# Shaping a minibinder for a Saccharothrix HNH nuclease domain-containing protein

Target sequence (possibly one domain of the protein): MGVLDVVTWDAAEFAYLRPVAEAPCALCGRVFPVGLLVAAHIKRRAVCDDDERNDLRNVAMLACSFGCDRLFELGHITVDDDGAVLVASTGGSLDPHLEHLKGRVTDAFHERSAGYFRWHRRTVFRGRTGGSVGGIR

Starting binder sequence: SRELVRILRELGRKMETFYLAQLGLGNPDLEKMAEEFFELYNEIEDRFVGSEEEDEEEEEEFAEAIRELRKKAREVMEKAREVLEALRQ

Modelled complex:
Amino acid sequence: MGVLDVVTWDAAEFAYLRPVAEAPCALCGRVFPVGLLVAAHIKRRAVCDDDERNDLRNVAMLACSFGCDRLFELGHITVDDDGAVLVASTGGSLDPHLEHLKGRVTDAFHERSAGYFRWHRRTVFRGRTGGSVGGIR
Amino acid sequence: SRELVRILRELGRKMETFYLAQLGLGNPDLEKMAEEFFELYNEIEDRFVGSEEEDEEEEEEFAEAIRELRKKAREVMEKAREVLEALRQ
């Protein structure tokens, strides 16, 4: 009975529990109903220690399901040390879609989240990261 | 069981989205209750996910732990409803 109860638990029980109306996507800035946003982990939960997993306010951000969450997760975009969206130009079909995001400053970047974005830039982002010392171009 | 892990993960993802969305309400009691949910979630995940033994007793224990977690989620959502209704007046 216990396993069956858990398996058959009605997901509709959660559908009505999203009482907040709308919120902005941290990456594109557009406002969506909360049902169209996800908690996008900046540093992947699987590699977070206990303190980082409990730092949900800073380790994750709301991102829309209309591209931004997947683009960030797959490393097509990231956020630099100034809080601006960086794009990994491919010279291909994604470039026009990425241009709308390029350079947008996000409030998800701040002193408590900066380390998580640095991890993302170093580990997930497909493009070249800035901040080279002594090198030009 | 893979099904129980999937159920646990889905519950976790929904509650993470809720947590981030509710921060704008500025209610410390609600935020604390949500954090208690995640403490329990993490404990269940650490105890049961990735376990090599999948016998009948361990699976029933995992299912019971998920049932307790769902009850906690309901309590958080009931509190959220109360907070929102109080703001409506």
């Amino acid at each position: 009975m216990g396993v069956l109860d858990v398996v058959t638990w009605d997901a509709a029980e959660f559908a009505y529990l999203r009482p907040v109306a709308e919120a902005p996507c941290a990456l594109c800035g557009r406002v969506f109903p909360v049902g169209l946003l996800v908690a996008a982990h900046i540093k992947r939960r699987a590699v977070c220690d206990d303190d980082e997993r409990n730092d949900l306010r800073n380790v994750a951000m709301l991102a829309c399901s209309f591209g931004c969450d997947r683009l960030f997760e797959l490393g097509h975009i990231t956020v630099d040390d100034d809080g601006a969206v960086l794009v990994a130009s491919t010279g291909g079909s994604l470039d026009p879609h990425l241009e709308h995001l390029k350079g947008r400053v996000t409030d998800a970047f701040h002193e408590r989240s900066a380390g998580y974005f640095r991890w993302h830039r170093r580990t997930v982002f497909r493009g070249r990261t800035g901040g080279s010392v002594g090198g030009i171009r | 069981s893979r099904e129980l892990v999937r159920i646990l993960r889905e519950l976790g993802r929904k509650m993470e989205t809720f947590y981030l969305a509710q921060l704008g309400l500025g209610n410390p009691d609600l935020e604390k209750m949500a954090e208690e949910f995640f403490e329990l979630y993490n404990e269940i995940e650490d105890r049961f996910v990735g376990s090599e033994e999948e016998d009948e007793e361990e699976e029933e224990e995992f299912a019971e732990a998920i049932r307790e977690l769902r009850k906690k989620a309901r309590e958080v959502m009931e509190k959220a409803r109360e907070v929102l209704e109080a703001l409506r007046q």

The target site combines nonpolar patches, around Val6, Trp9 and Phe14 and around Ala39, Ala60 and Leu62, with a basic region containing Arg45, Arg53 and Arg57. The binder has 89 residues in three helices. All structures and binding outcomes here are computed predictions, not experimental measurements.

Each design modifies the reference, the best design so far, initially the starting binder. Below, residues are the binder's unless marked as the target's.

## Design 1

Does binding survive histidine in place of Ser1, lysine in place of Ile7 and Met77, and leucine in place of Tyr41?

No, predicted binding weakens. Position 7 loses target Val6, position 41 loses target Arg45, and position 77 leaves target Leu17. Charged lysines may suit these nonpolar surroundings poorly.

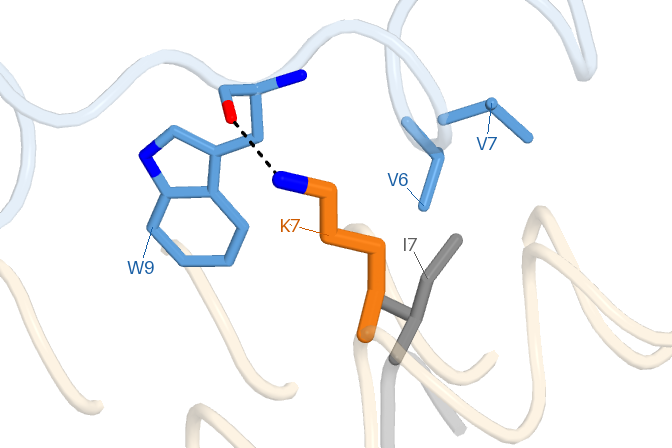
Lysine (orange) in place of Ile7 (gray), with target Val6, Val7 and Trp9 in blue. In every panel, a dashed line is a polar contact in that particular model; only those that persist from model to model count as bonds in the text.

## Design 2

Is the interface damaged by glutamine in place of Glu16, alanine in place of Leu20, aspartate in place of Glu60 and lysine in place of Arg70?

Yes, predicted binding suffers greatly. In helix 1, Leu20 rests against target Ala39, Ala60, Met61 and Leu62, whereas alanine reaches only the last. Neutral Gln16 still hydrogen-bonds to target His41 but forfeits the salt bridge to target Arg45. Either loss could matter.

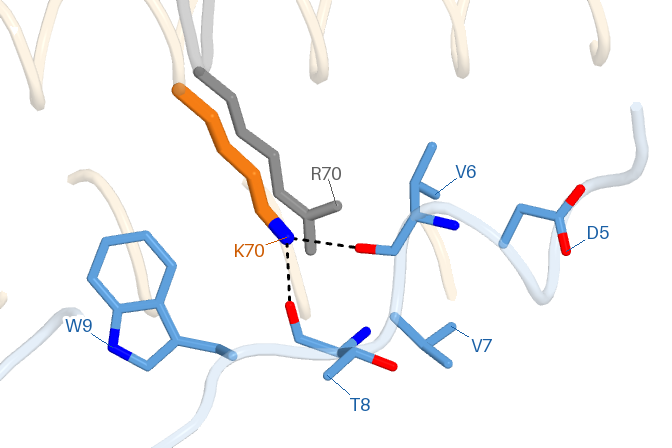
Lysine in place of Arg70, near target Val6, Thr8 and Trp9.

## Design 3

Where does a design stand with valine in place of Leu11, arginine in place of Leu20, asparagine in place of Arg70 and lysine in place of Ala80?

Far behind the reference in predicted binding. Arg20 hydrogen-bonds to the target backbone, but that probably cannot repay placing a charge in a nonpolar patch. The smaller Val11 also loses target Phe14.

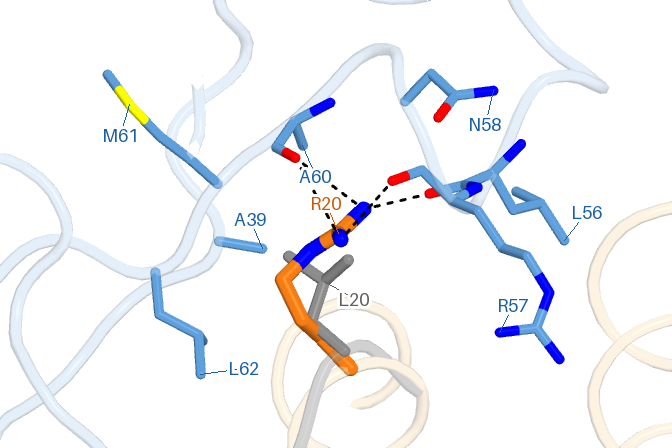
Arginine in place of Leu20, near target Leu56, Arg57, Ala60 and Leu62.

## Design 4

Does binding stay intact with tyrosine in place of both Leu25 and Asp46?

No, it is predicted to weaken. Tyr25 meets target Val20 more fully, but on helix 2, positions 45 and 46 lose their salt bridges to target Arg53. The lost charge pairing may outweigh the added packing.

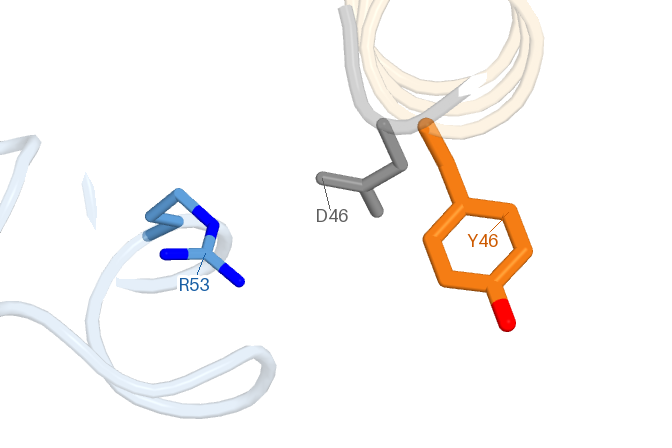
Tyrosine in place of Asp46, near target Arg53.

## Design 5

Is the interface damaged by phenylalanine in place of Leu11, methionine in place of Ala21, arginine in place of Glu39 and leucine in place of Ile66?

No, predicted binding benefits, and this becomes the reference. Ala21 touches target Val20 and Val34; the longer methionine also reaches target Glu22, Ala23 and Leu62. That coverage may offset packing lost at positions 11 and 66, though no substitution can be credited alone.

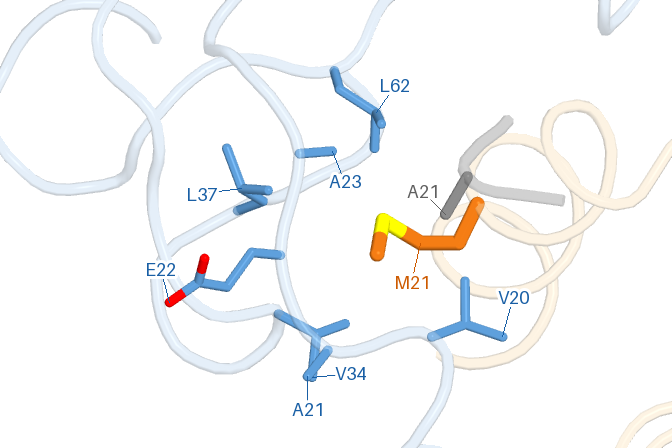
Methionine in place of Ala21, near target Val20, Glu22, Val34 and Leu62.

## Design 6

Where do isoleucine in place of Leu66 and phenylalanine in place of Leu84 leave binding?

About level in the prediction, so the reference stays. On helix 3, Ile66 gains target Val7, while Phe84 keeps target Pro19 but loses target Val20. These small changes may cancel.

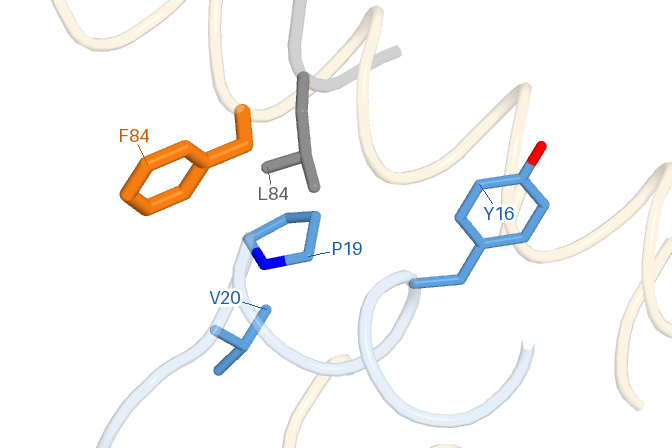
Phenylalanine in place of Leu84, near target Pro19 and Val20.

## Design 7

Does binding survive proline in place of Leu4 and Tyr19, aspartate in place of Glu10 and glutamine in place of Leu20?

No, modelled binding weakens sharply. The binder shifts, with position 19 leaving target Leu56 and Arg57 and polar Gln20 abandoning leucine's patch. Proline, lacking a backbone hydrogen-bond donor, may also distort helix 1.

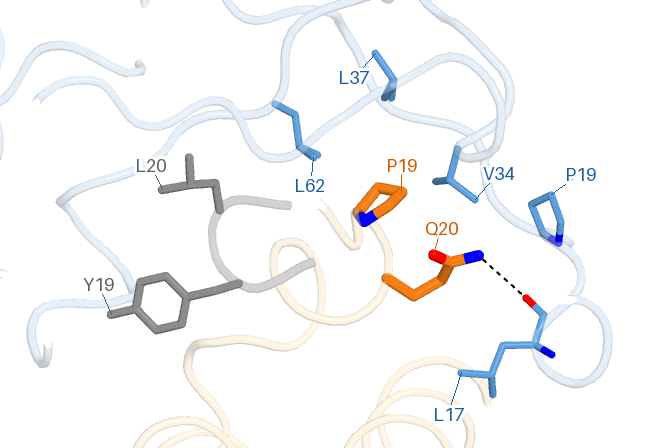
Glutamine in place of Leu20 and proline in place of Tyr19, near target Leu17, Val34 and Leu37, with the old binder overlaid on the new pose.

## Design 8

Is the interface harmed by aspartate in place of Glu16, tyrosine in place of Glu45, phenylalanine in place of Leu66 and glutamate in place of Leu84?

Yes, predicted binding suffers badly. Asp16 appears too short to keep the hydrogen bond to target His41, and Tyr45 surrenders salt bridges to target Arg45 and Arg53. Phe66 gains target Val7, evidently without compensating.

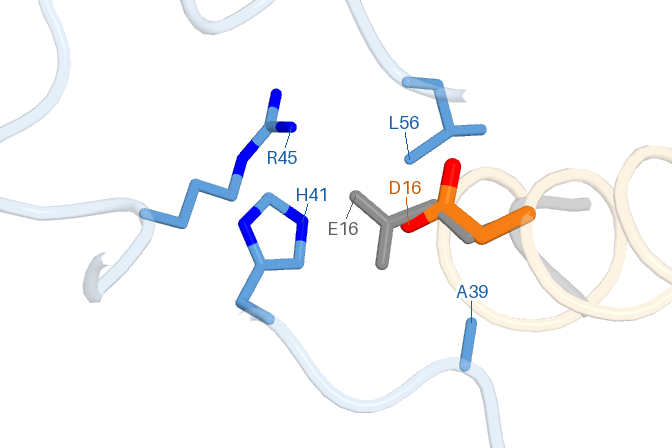
Aspartate in place of Glu16, near target His41, Arg45 and Leu56.

## Design 9

Where does a design stand with glutamate in place of Met77 and isoleucine in place of Leu84?

Roughly level in predicted binding, and the reference stays. Position 77 trades target Phe14 and Leu17 for target Tyr16, and position 84 loses target Val20. The binder shifts, gaining helix 1 contacts that may balance the losses.

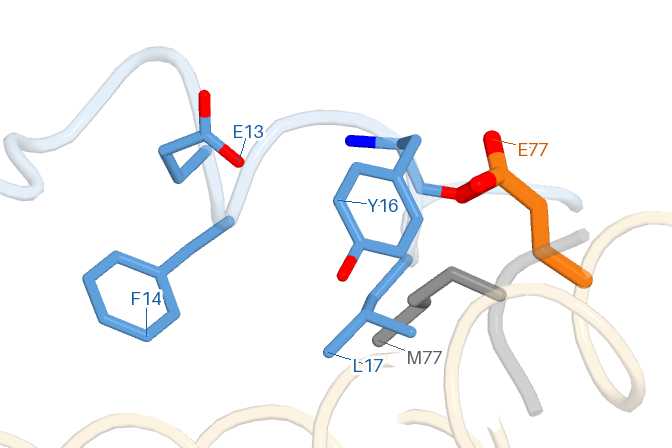
Glutamate in place of Met77, near target Phe14, Tyr16 and Leu17.

## Design 10

Does binding survive histidine in place of Met15 and Arg39, aspartate in place of Glu31 and isoleucine in place of Arg74?

No, computed binding weakens. Positions 15 and 74 leave target Trp9, Ile74 cannot pair with target Glu13, and the binder moves. Asp31 retains its salt bridge to target Arg57, making it a less likely cause.

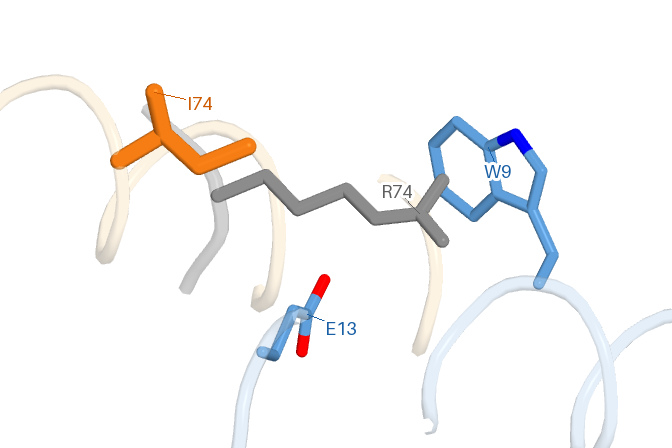
Isoleucine in place of Arg74, near target Trp9 and Glu13.

## Design 11

Is the interface damaged by tyrosine in place of Glu10, glutamine in place of Glu16, arginine in place of Tyr19 and aspartate in place of Glu45?

Yes, predicted binding suffers severely. The binder cannot be placed reliably, so no new contacts explain this. Removing acids and adding arginine near the target's basic region is plausibly unfavorable.

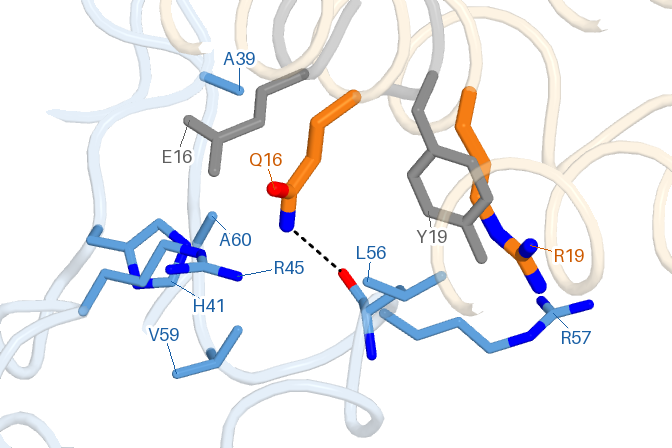
Glutamine in place of Glu16 and arginine in place of Tyr19, with target His41, Arg45, Leu56 and Arg57.

## Design 12

Where do alanine in place of Met21, isoleucine in place of Gln22 and Leu84, and leucine in place of Phe37 leave binding?

About level in the prediction; the reference stays. Ala21 loses most of methionine's packing, but Ile84 gains target Leu17, Glu16 pairs with target Arg45, and Tyr19 hydrogen-bonds to target Arg57. Methionine therefore seems dispensable in this combination.

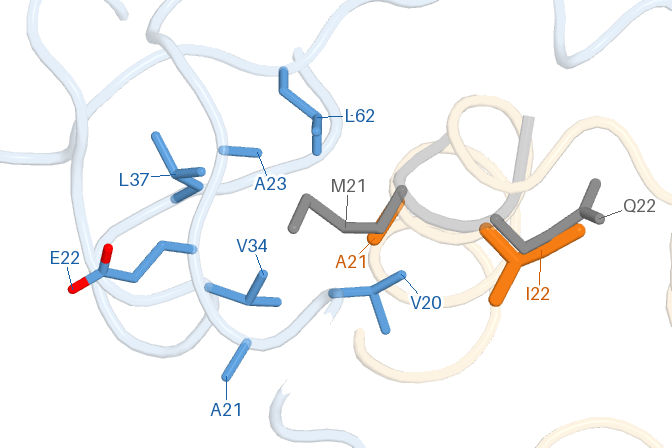
Alanine in place of Met21 and isoleucine in place of Gln22, with target Val20, Val34 and Leu62.

## Design 13

Does binding survive phenylalanine in place of Lys14, aspartate in place of Glu31 and Asn42, and glutamine in place of Glu45?

No, predicted binding falls steeply. Asp42 takes over Glu45's salt bridges to target Arg45 and Arg53 but loses asparagine's hydrogen bond to target Asn54. Position 14 also leaves target Trp9. The acid's exact location may matter.

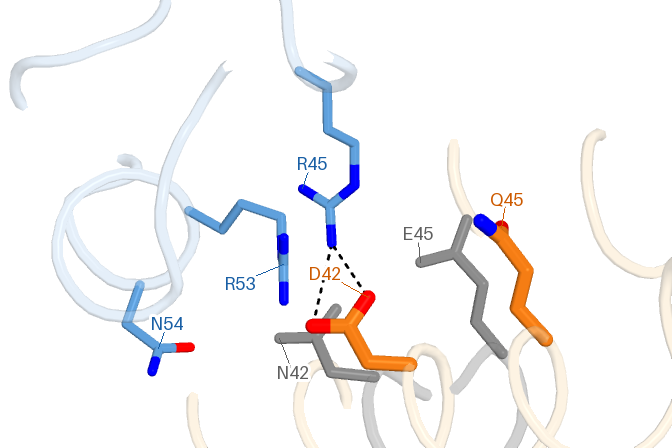
Aspartate in place of Asn42 and glutamine in place of Glu45, near target Arg45, Arg53 and Asn54.

## Design 14

Is the interface harmed by phenylalanine in place of Arg9, aspartate in place of Glu10, asparagine in place of Tyr19 and glutamate in place of Arg67?

Yes, binding is expected to suffer greatly. Tyr19 lies against target Leu56 and Arg57, whereas small, polar asparagine only grazes the leucine. This loss may outweigh relieving the repulsion between Arg9 and target Arg45.

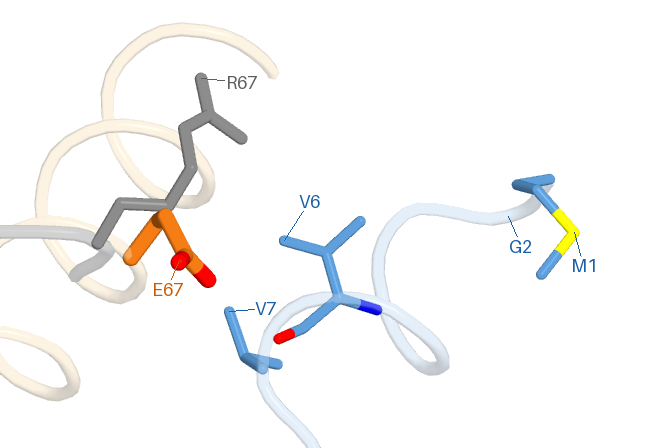
Glutamate in place of Arg67, near target Gly2 and Val6.

## Design 15

Where does a design stand with valine in place of Thr17, aspartate in place of Glu35, lysine in place of Arg70 and glutamine in place of Met77?

Ahead in predicted binding, becoming the reference. Position 17 exchanges a hydrogen bond to the backbone of target Ala39 for nonpolar contact with target Val38, possibly a better fit. Lys70 and Gln77 retain only target Trp9 and Phe14, respectively, so the contacts leave the gain's source unclear.

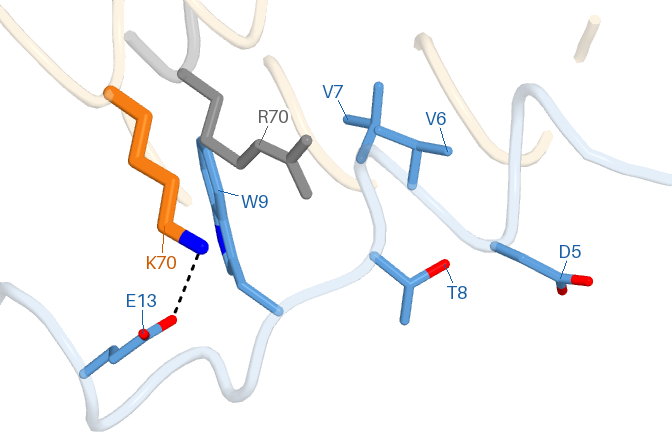
Lysine in place of Arg70, near target Val6, Trp9 and Glu13.

## Design 16

Does binding survive glycine in place of Ala73 and glutamine in place of Arg88?

Yes, it is predicted to remain essentially intact, and the reference stays. Neither helix 3 position steadily touches the target before or after, which probably explains the tolerance.

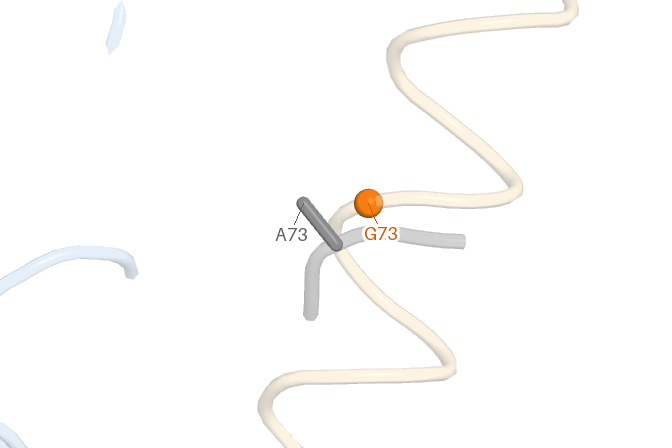
Glycine in place of Ala73, with no target residue near enough to show.

## Design 17

Is the interface damaged by valine in place of Phe38 and lysine in place of Arg74?

No, predicted binding benefits, making this the reference. The direct contacts do not explain why: Val38 has less contact with target Leu56, and position 74 loses its salt bridge to target Glu13. The benefit may be indirect, as Glu16 regains its pairing with target Arg45 and Asn42 hydrogen-bonds to the backbone of target Arg53.

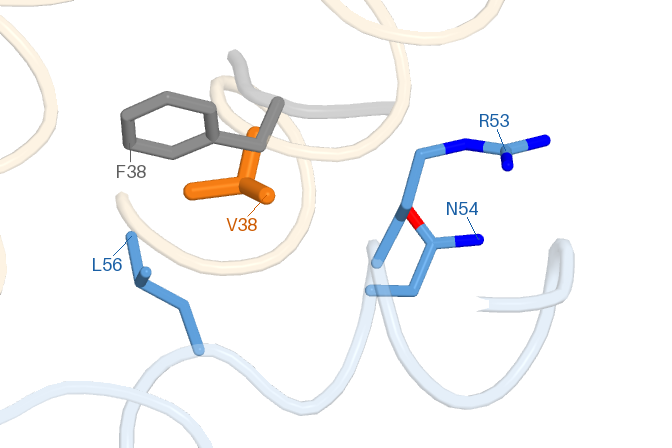
Valine in place of Phe38, near target Arg53, Asn54 and Leu56.

## Design 18

Where do arginine in place of Glu59 and phenylalanine in place of Leu84 leave binding?

Behind the reference, by prediction. Phe84 meets target Pro19 more fully, but position 59 loses its slight contact with target Val3. Perhaps more importantly, Glu16 loses packing against target Ala39 and His41 and its salt bridge to target Arg45.

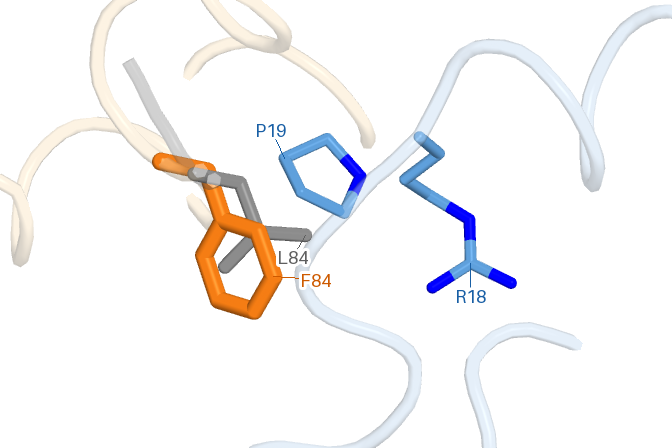
Phenylalanine in place of Leu84, near target Arg18 and Pro19.

## Design 19

Does binding stay intact with tyrosine in place of both Leu20 and Arg39?

No, modelled binding weakens greatly. Position 39 still only brushes target Asn54, pointing to position 20. Tyr20 adds hydrogen bonds to the target backbone but loses target Met61, and Glu16's salt bridge breaks. The ring may be too bulky here.

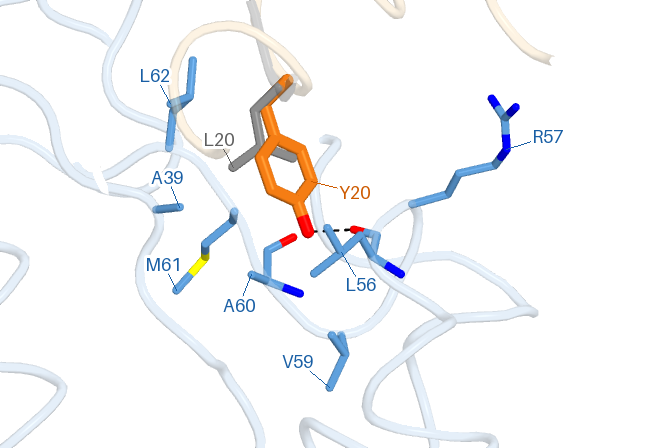
Tyrosine in place of Leu20, near target Leu56, Ala60, Met61 and Leu62.

## What the target wants

Design 17 is best overall, far ahead of the start in predicted binding, with a confidently modelled interface. It carries the substitutions of designs 5, 15 and 17.

Final sequence: SRELVRILREFGRKMEVFYLMQLGLGNPDLEKMADEFVRLYNEIEDRFVGSEEEDEEEEEEFAEALRELKKKAKEVQEKAREVLEALRQ

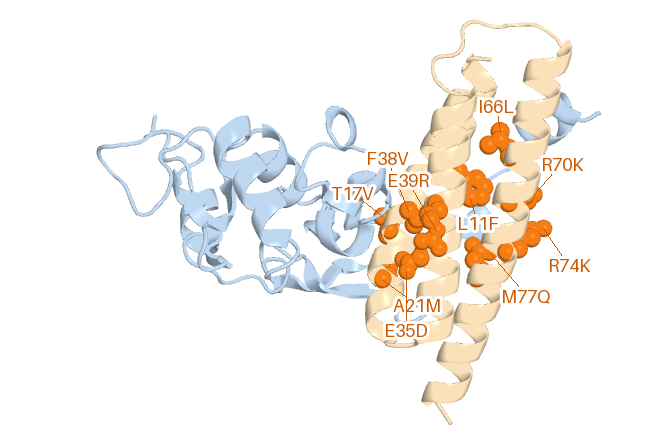
The final complex, with the target pale blue, the binder pale orange and side chains changed from the start as orange spheres.

Because substitutions come in groups, individual preferences are inferences. The predictions favor a helix 1 core with Leu20 against target Ala39, Ala60, Met61 and Leu62, Tyr19 against target Leu56 and Arg57, and Glu16 reaching target His41 and Arg45. Nonpolar Phe11, Val17 and Met21 extend this core in the best design.

On helix 2, they favor acids facing target arginines, with Glu45 at target Arg45 and Glu31 at target Arg57, alongside neutral, hydrogen-bonding Asn42. Nonpolar coverage of target Val6 and Trp9 also appears useful, while positions 21, 77 and 84 allow some variety.

The predictions argue against shrinking, enlarging or adding polarity to Leu20, removing Tyr19's ring, and shortening or neutralizing Glu16 or Glu45, even when new hydrogen bonds or salt bridges appear in exchange.